The target is a tetratricopeptide repeat protein from Limnohabitans sp.

Target sequence: MAQAESVISLAKAWALANRGEVAAATEMCDTLIRHQPLDADVRYLYAVLLLASGLTDKARETLRHVLYLDPQFAVAYAMLMDVEMCAHDADAALKACKQGLKALSTQPDNQPVPYFKATTFQEFRLHLQQQIDSLSQERHMHDR

Starting minibinder: MESVFEYLLKYEKKDPELGKAFLLALLHIIRKSASDEEFREVIEQFKEFYEKFKAEGDDESAEQAKEAIEDMEELLEE

Predicted structure:
Amino acid sequence: MAQAESVISLAKAWALANRGEVAAATEMCDTLIRHQPLDADVRYLYAVLLLASGLTDKARETLRHVLYLDPQFAVAYAMLMDVEMCAHDADAALKACKQGLKALSTQPDNQPVPYFKATTFQEFRLHLQQQIDSLSQERHMHDR
Amino acid sequence: MESVFEYLLKYEKKDPELGKAFLLALLHIIRKSASDEEFREVIEQFKEFYEKFKAEGDDESAEQAKEAIEDMEELLEE
Repeated sequence: MAQAESVISLAKAWALANRGEVAAATEMCDTLIRHQPLDADVRYLYAVLLLASGLTDKARETLRHVLYLDPQFAVAYAMLMDVEMCAHDADAALKACKQGLKALSTQPDNQPVPYFKATTFQEFRLHLQQQIDSLSQERHMHDR
Repeated sequence: MESVFEYLLKYEKKDPELGKAFLLALLHIIRKSASDEEFREVIEQFKEFYEKFKAEGDDESAEQAKEAIEDMEELLEE
């Protein structure tokens, strides 16, 4: 990975964001995205920054882009689903769950999900299915 | 303006395992691209969060900052 040696890095963008220097952190993320347009990692950080800044619509779009670039990024499905529910968009939340379940179906049941300390893919997919069932049931009740 | 860590702490209160995973993913992403010196600076920032929360009497948030520091120190040693 080519990285600017001086001022621009994910670590610096993170530090700025945690000091509340949102405009500077955002500008740094935009620059990193331009240099690494196919890297889901930078966009994941950017999405979290947007969420912390209350820019939820842009965060949702950014998370969808993360998953386009890395369909196996299990954490991002969970985050997208939660953000869609917070935005009161049950249809989008349902879509995110179904996409995650399908994309992660190729992962071995007993393999740990990256970044979850105690969760296997079997357990994660079960959770997604339970969310699908719950969201589908709510929609049926409202449609009646 | 709320810091990103403080935003993720709100999530962790609702769903601890998922909130911790959100943060841990970020820490791994940062570790992968950061020099050891840059990563130590992130650790120091979290130590500042720990002291801030302790001073405010927010023991729950202080404990989460402590856990993040421990995770980062492990990543640094890898």

Every structure and binding effect described here is computed, and none has been measured.

## Step 1: positions 21 and 22

The binder gets methionine in place of Ala21, which touches target Phe116, and leucine in place of Phe22, which lies against target Val75, Ala78 and Met79. This variant is predicted to bind worse than the start, which remains the baseline.

Methionine reaches target Val75 and Phe124, but leucine loses Ala78, and binder Glu17 leaves target Phe116 and Thr119. The larger residue 21 may displace its neighbor, or leucine may underfill the ring's space.

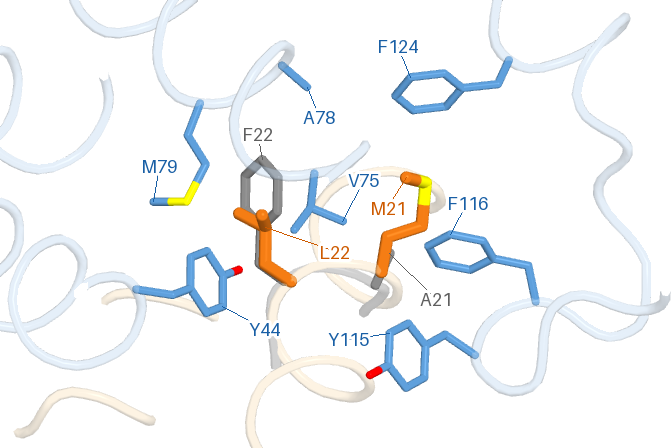
Methionine in place of Ala21 and leucine in place of Phe22 near target Val75, Ala78, Met79 and Phe116, with old side chains gray, new ones orange and target residues blue. These views use one predicted model apiece and draw its polar contacts as dashes; the text counts only contacts that most of the models share.

## Step 2: positions 5 and 26

Tyrosine goes in place of Phe5, whose backbone hydrogen-bonds to target Asn18, and lysine in place of Leu26, which nestles among target Trp14, Tyr44, Leu45 and Val48. Together these substitutions are predicted to strongly disfavor binding.

No reliable bound arrangement emerges. Burying a charge in that hydrophobic patch is the likely problem, though the tyrosine could contribute.

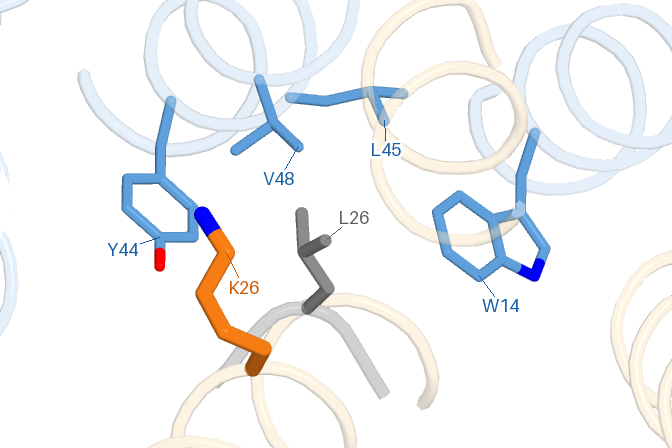
Lysine in place of Leu26, overlaid on the baseline pose beside target Trp14, Tyr44, Leu45 and Val48.

## Step 3: positions 7 and 22

Phenylalanine goes in place of Tyr7, which rests on target Leu51 and Ala52, and tyrosine in place of Phe22, on target Val75, Ala78 and Met79. If you make both, predicted binding goes up, and this becomes the baseline.

Both rings keep their partners, and Tyr22 adds hydrogen bonds to target Asp82 and the backbone of Ala78 and Met79. The hydroxyl probably finds better use here than at position 7, although the two effects aren't separated.

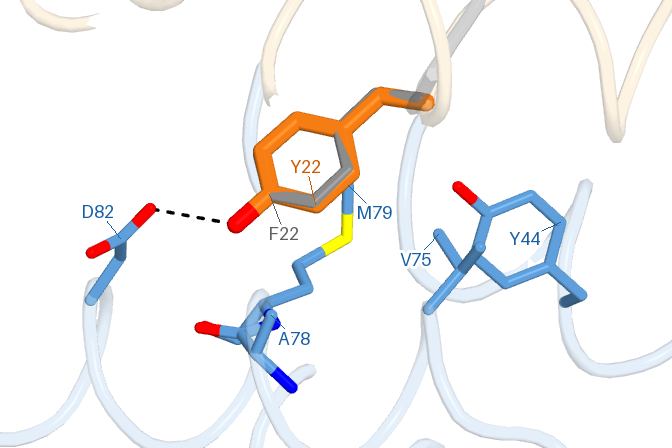
Tyrosine in place of Phe22, with target Tyr44, Val75, Ala78, Met79 and Asp82.

## Step 4: positions 3, 7 and 45

This step puts arginine in place of Ser3 (touching target Asn18), isoleucine in place of Phe7 (on target Leu51 and Ala52) and glutamate in place of Gln45 (hydrogen-bonded to target Ala15's backbone). Against the baseline, it likely loses on binding by a wide margin.

Arginine keeps Asn18, isoleucine loses Leu51, and glutamate bonds to Asn18 instead. Binder Val4 and Phe5 also lose backbone bonds to the target. Glutamate cannot donate a hydrogen bond to a backbone carbonyl as glutamine can, which may explain part of the drop.

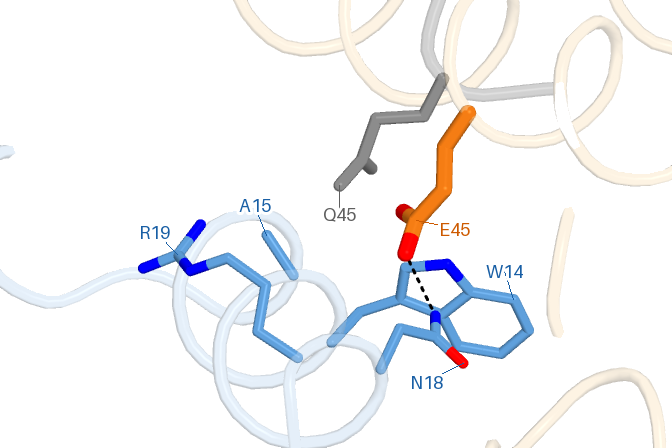
Glutamate in place of Gln45, with target Trp14, Ala15, Asn18 and Arg19.

## Step 5: positions 26 and 67

Here lysine goes in place of Leu26, in the patch around target Trp14, and histidine in place of Glu67, which forms a salt bridge with target Lys117. Looking at this pair, the computed binding verdict is very unfavorable.

Again the model finds no convincing pose. Lys26 is common to steps 2 and 5, which strengthens the case against a buried charge.

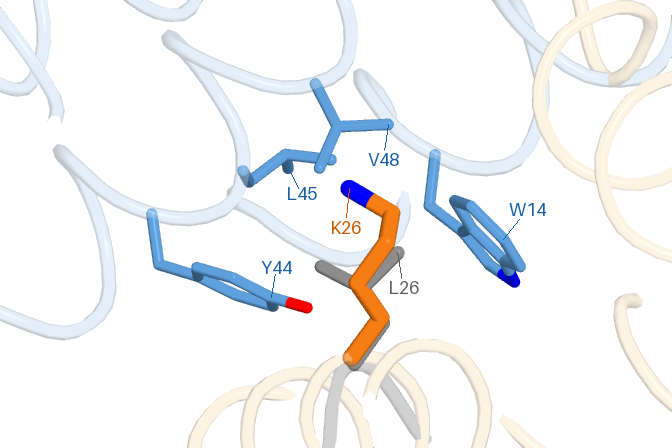
Lysine in place of Leu26, superimposed on the baseline pose among target Trp14, Tyr44, Leu45 and Val48.

## Step 6: positions 11 and 45

The binder takes arginine in place of Tyr11, which leans on target Asp82, and isoleucine in place of Gln45, the partner of target Ala15. The variant is expected to bind worse.

Arginine forms a salt bridge with Asp82. Isoleucine touches target Ala15 and Arg19, but its side chain cannot hydrogen-bond, plausibly a cost that the bridge doesn't repay.

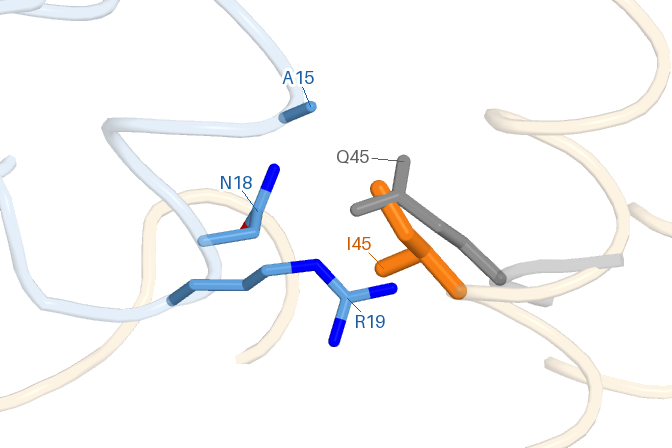
Isoleucine in place of Gln45, with target Ala15, Asn18 and Arg19.

## Step 7: positions 28, 38 and 45

Phenylalanine goes in place of His28 (on target Tyr115), serine in place of Glu38 (salt-bridged to target Lys12) and alanine in place of Gln45 (bonded to target Ala15). In the model, these substitutions disfavor binding.

Phenylalanine keeps Tyr115, but serine and alanine make no lasting contact. They are probably too short to preserve the third helix's polar links to the target.

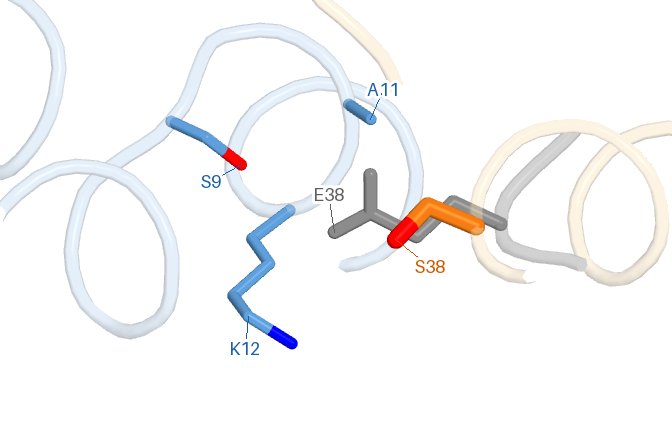
Serine in place of Glu38, with target Ser9, Ala11 and Lys12.

## Step 8: positions 7 and 24

Methionine goes in place of Phe7, on target Leu51 and Ala52, and phenylalanine in place of Leu24, on target Tyr115. If you make these two, predicted binding stays about level, so the baseline stands.

Methionine covers the same residues, suggesting that position 7 doesn't need a ring. Phe24 adds target Lys117 without evident benefit.

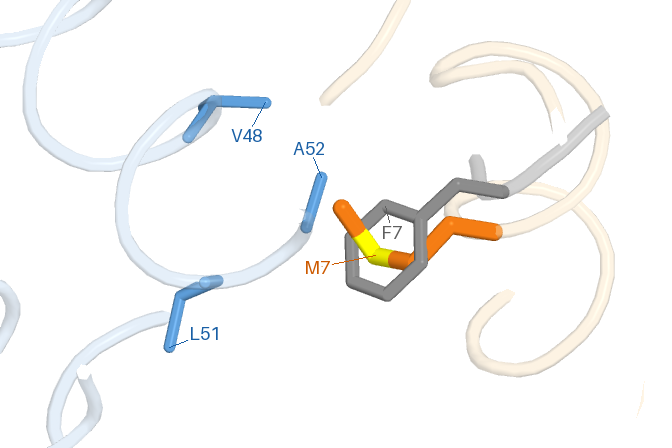
Methionine in place of Phe7, with target Val48, Leu51 and Ala52.

## Step 9: positions 49 and 71

This step has isoleucine in place of Phe49, which sits against target Asn18, and asparagine in place of Asp71, which grazes target Lys117. Against the baseline, the pair likely loses on binding.

Neither new residue stays in contact. Since Asp71 offers little to begin with, the ring's lost reach seems the likelier cause.

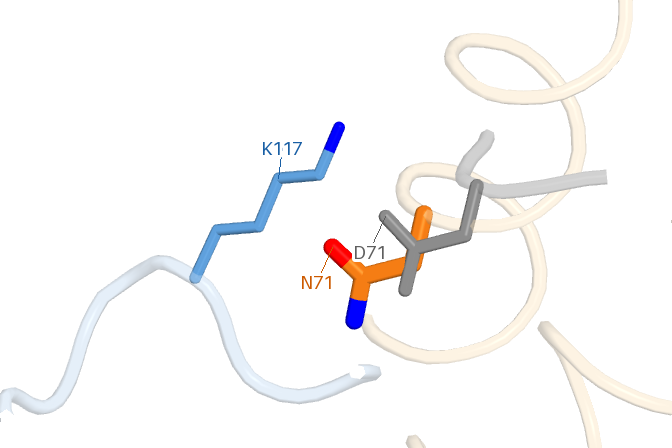
Asparagine in place of Asp71, near target Lys117.

## Step 10: positions 17, 24 and 26

Phenylalanine goes in place of Glu17, which touches target Phe116 and hydrogen-bonds to Ala118 and Thr119. With it come glutamate in place of Leu24 (on target Tyr115) and valine in place of Leu26 (in the target's Trp14 patch). The computed binding verdict is favorable, and all three enter the baseline.

Phe17 gives up the hydrogen bonds to lie against target Phe116, Thr119, Phe124 and His127. Glu24 meets Phe116, while Val26 loses target Val48 but keeps its site nonpolar. The new aromatic packing is a plausible, though unisolated, source of the gain.

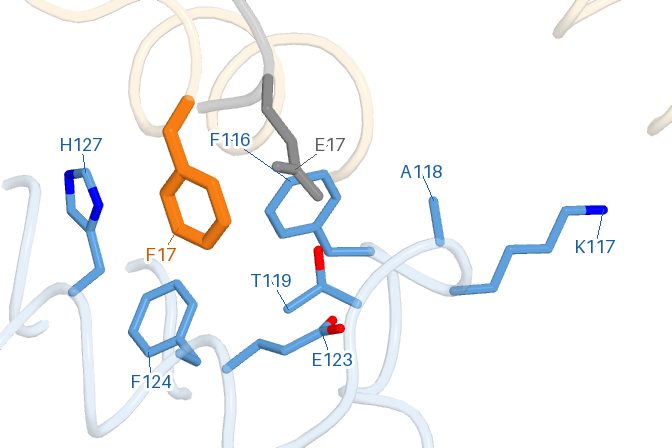
Phenylalanine in place of Glu17, with target Phe116, Thr119, Phe124 and His127.

## Step 11: positions 7 and 38

The binder gets tyrosine in place of Phe7, on target Leu51 and Ala52, and tyrosine in place of Glu38, currently on target Ala11. This variant is predicted to bind worse.

Tyr7 keeps its partners, Tyr38 only brushes Ala11, and binder Val4 loses target Ala17 and Asn18. The first helix may be sitting less snugly.

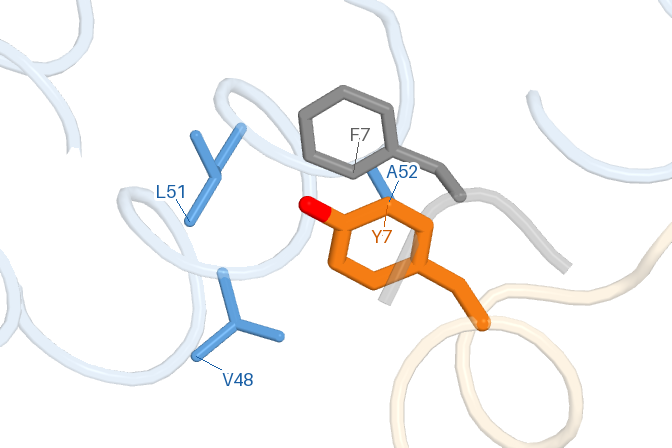
Tyrosine in place of Phe7, with target Val48, Leu51 and Ala52.

## Step 12: positions 3 and 18

Histidine goes in place of Ser3, beside target Asn18, and lysine in place of the binder's Leu18, which touches target Ala78 and His127. These substitutions are expected to disfavor binding.

Histidine bonds to the target backbone at Asn18 and Gly20. Lysine forms a salt bridge with target Asp82, which binder Tyr22 no longer presses against. Despite the added bonds, a charge may be costly in this largely nonpolar spot.

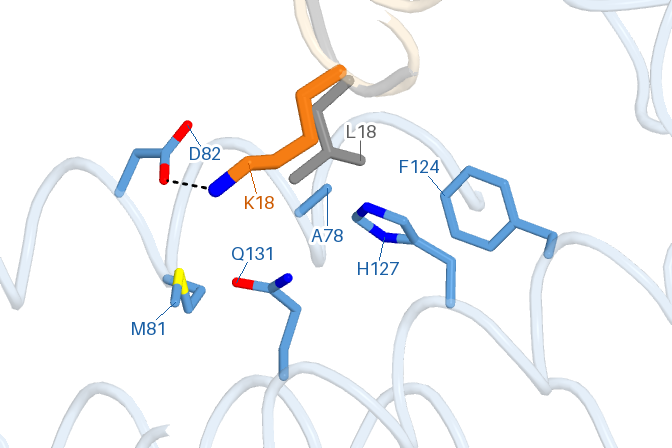
Lysine in place of Leu18, with target Ala78, Asp82 and His127.

## Step 13: positions 18 and 46

Tryptophan goes in place of Leu18, on target Ala78 and His127, and tyrosine in place of Phe46, on target Trp14. If you make both, modelled binding goes up, giving a new baseline.

Trp18 extends to target Met81, Phe124 and Leu128, apparently filling room that leucine leaves empty. Tyr46 hydrogen-bonds to target Trp14 and touches Asn18. Either substitution could carry the gain.

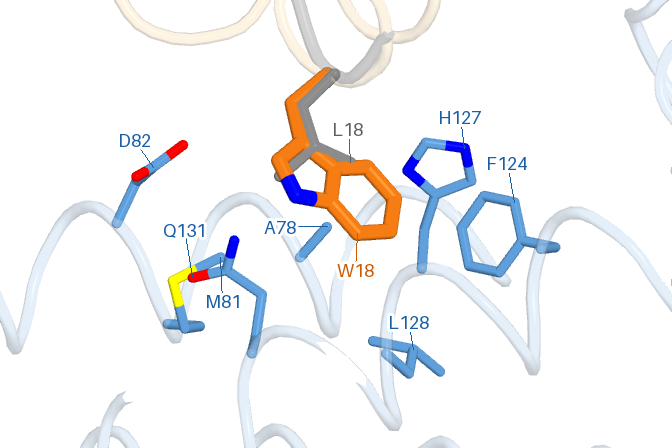
Tryptophan in place of Leu18, with target Ala78, Met81, Phe124, His127 and Leu128.

## Step 14: positions 11, 42 and 71

This step puts lysine in place of Tyr11 (on target Asp82), isoleucine in place of Val42 (skimming target Ala11, Trp14 and Asn18) and glutamate in place of Asp71 (skimming target Lys117). Against the baseline, it likely ties on binding and isn't kept.

Lysine pairs with Asp82, isoleucine settles onto Ala11 and Trp14, and glutamate makes no stable contact. Binder Tyr22 and His28 lose bonds to the target backbone, perhaps cancelling the gains.

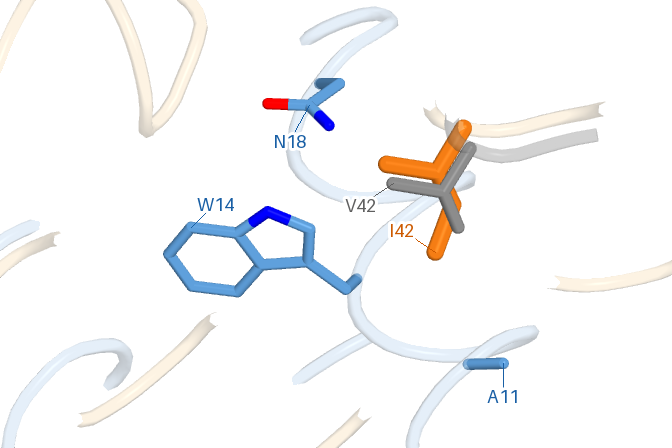
Isoleucine in place of Val42, with target Ala11, Trp14 and Asn18.

## Step 15: positions 17 and 18

Lysine goes in place of Phe17 (on target Thr119, Phe124 and His127) and phenylalanine in place of Trp18 (spanning target Ala78, Met81, Phe124, His127 and Leu128). The predicted binding verdict is neutral, and the baseline is unchanged.

Lysine forms a salt bridge with target Glu123, while Phe18 takes over Phe17's former partners. One ring plus an ion pair can apparently substitute for two rings here.

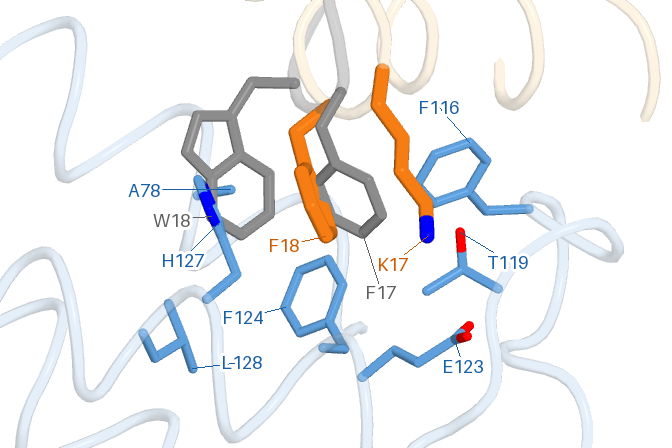
Lysine in place of Phe17 and phenylalanine in place of Trp18, with target Glu123, Phe124 and His127.

## Step 16: positions 11, 15 and 30

The binder takes lysine in place of Tyr11 (on target Asp82), serine in place of Asp15 (grazing target Gln131) and leucine in place of Ile30 (on target Leu10, Ala11, Trp14 and Leu45). The variant is predicted to bind about as well and is set aside.

Leucine preserves those contacts and serine makes no steady ones, so both positions seem forgiving. Lysine's bridge to Asp82 again brings no net gain.

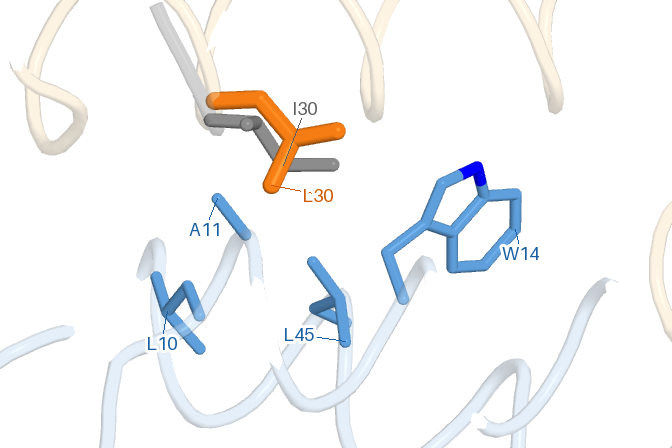
Leucine in place of Ile30, with target Leu10, Ala11, Trp14 and Leu45.

## Step 17: positions 2, 8 and 21

Tyrosine goes in place of Glu2 (brushing target Gly20 and Val22), aspartate in place of Leu8 (on target Trp14 and Val48) and glycine in place of Ala21 (on target Phe116). By computation, the set disfavors binding.

All three new residues make only faint contact. Aspartate probably suits the greasy surface poorly, and glycine may weaken its helix as well as removing packing.

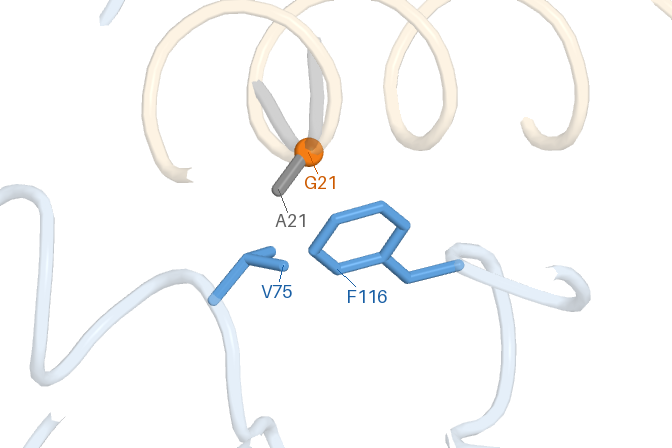
Glycine in place of Ala21, with target Val75 and Phe116.

## Step 18: positions 7, 11 and 29

Tyrosine goes in place of Phe7 (on target Leu51 and Ala52), phenylalanine in place of Tyr11 (on target Asp82) and glutamine in place of Ile29 (on target Asp41, Tyr44 and Tyr115). If you make all three, predicted binding goes down.

Tyr7 keeps its contacts and Phe11 adds Leu51. Gln29 loses Tyr115, as does binder His28's hydrogen bond, so a looser hold on that target loop may be responsible.

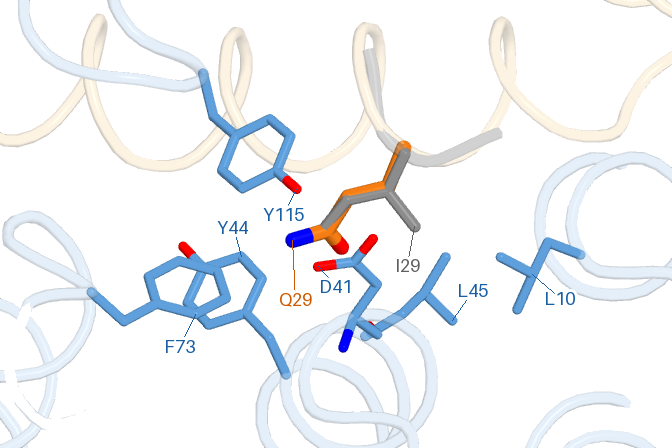
Glutamine in place of Ile29, with target Asp41, Tyr44 and Tyr115.

## The best design and its lessons

The best design combines steps 3, 10 and 13. It has a confidently modelled interface and is predicted to bind far better than the start.

Final sequence: MESVFEFLLKYEKKDPFWGKAYLEAVLHIIRKSASDEEFREVIEQYKEFYEKFKAEGDDESAEQAKEAIEDMEELLEE

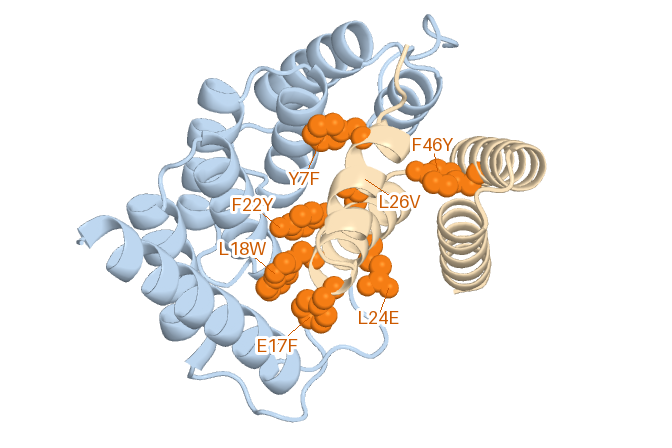
The final complex, with the target pale blue, the binder pale orange and side chains that differ from the start as orange spheres.

Since substitutions always come in groups, preferences at single positions are inferences. The predictions favor nonpolar side chains at binder positions 8, 26, 29 and 30, covering the target surface around Trp14, Tyr44 and Leu45, and phenylalanine or methionine at 7. They favor aromatic packing from binder position 18, with or without 17, against target Phe124 and His127, and alanine at 21. Tyrosines at binder positions 22 and 46 supply hydrogen bonds to target Asp82 and Trp14. At the edge, binder Glu38, Gln45 and Phe49 look worth keeping.

Above all, the predictions argue against lysine at binder position 26. Charges at 8 or 18, tyrosine at 7 and replacements for Gln45 also accompany weaker predicted binding, and an added salt bridge to target Asp82 never yields a predicted improvement.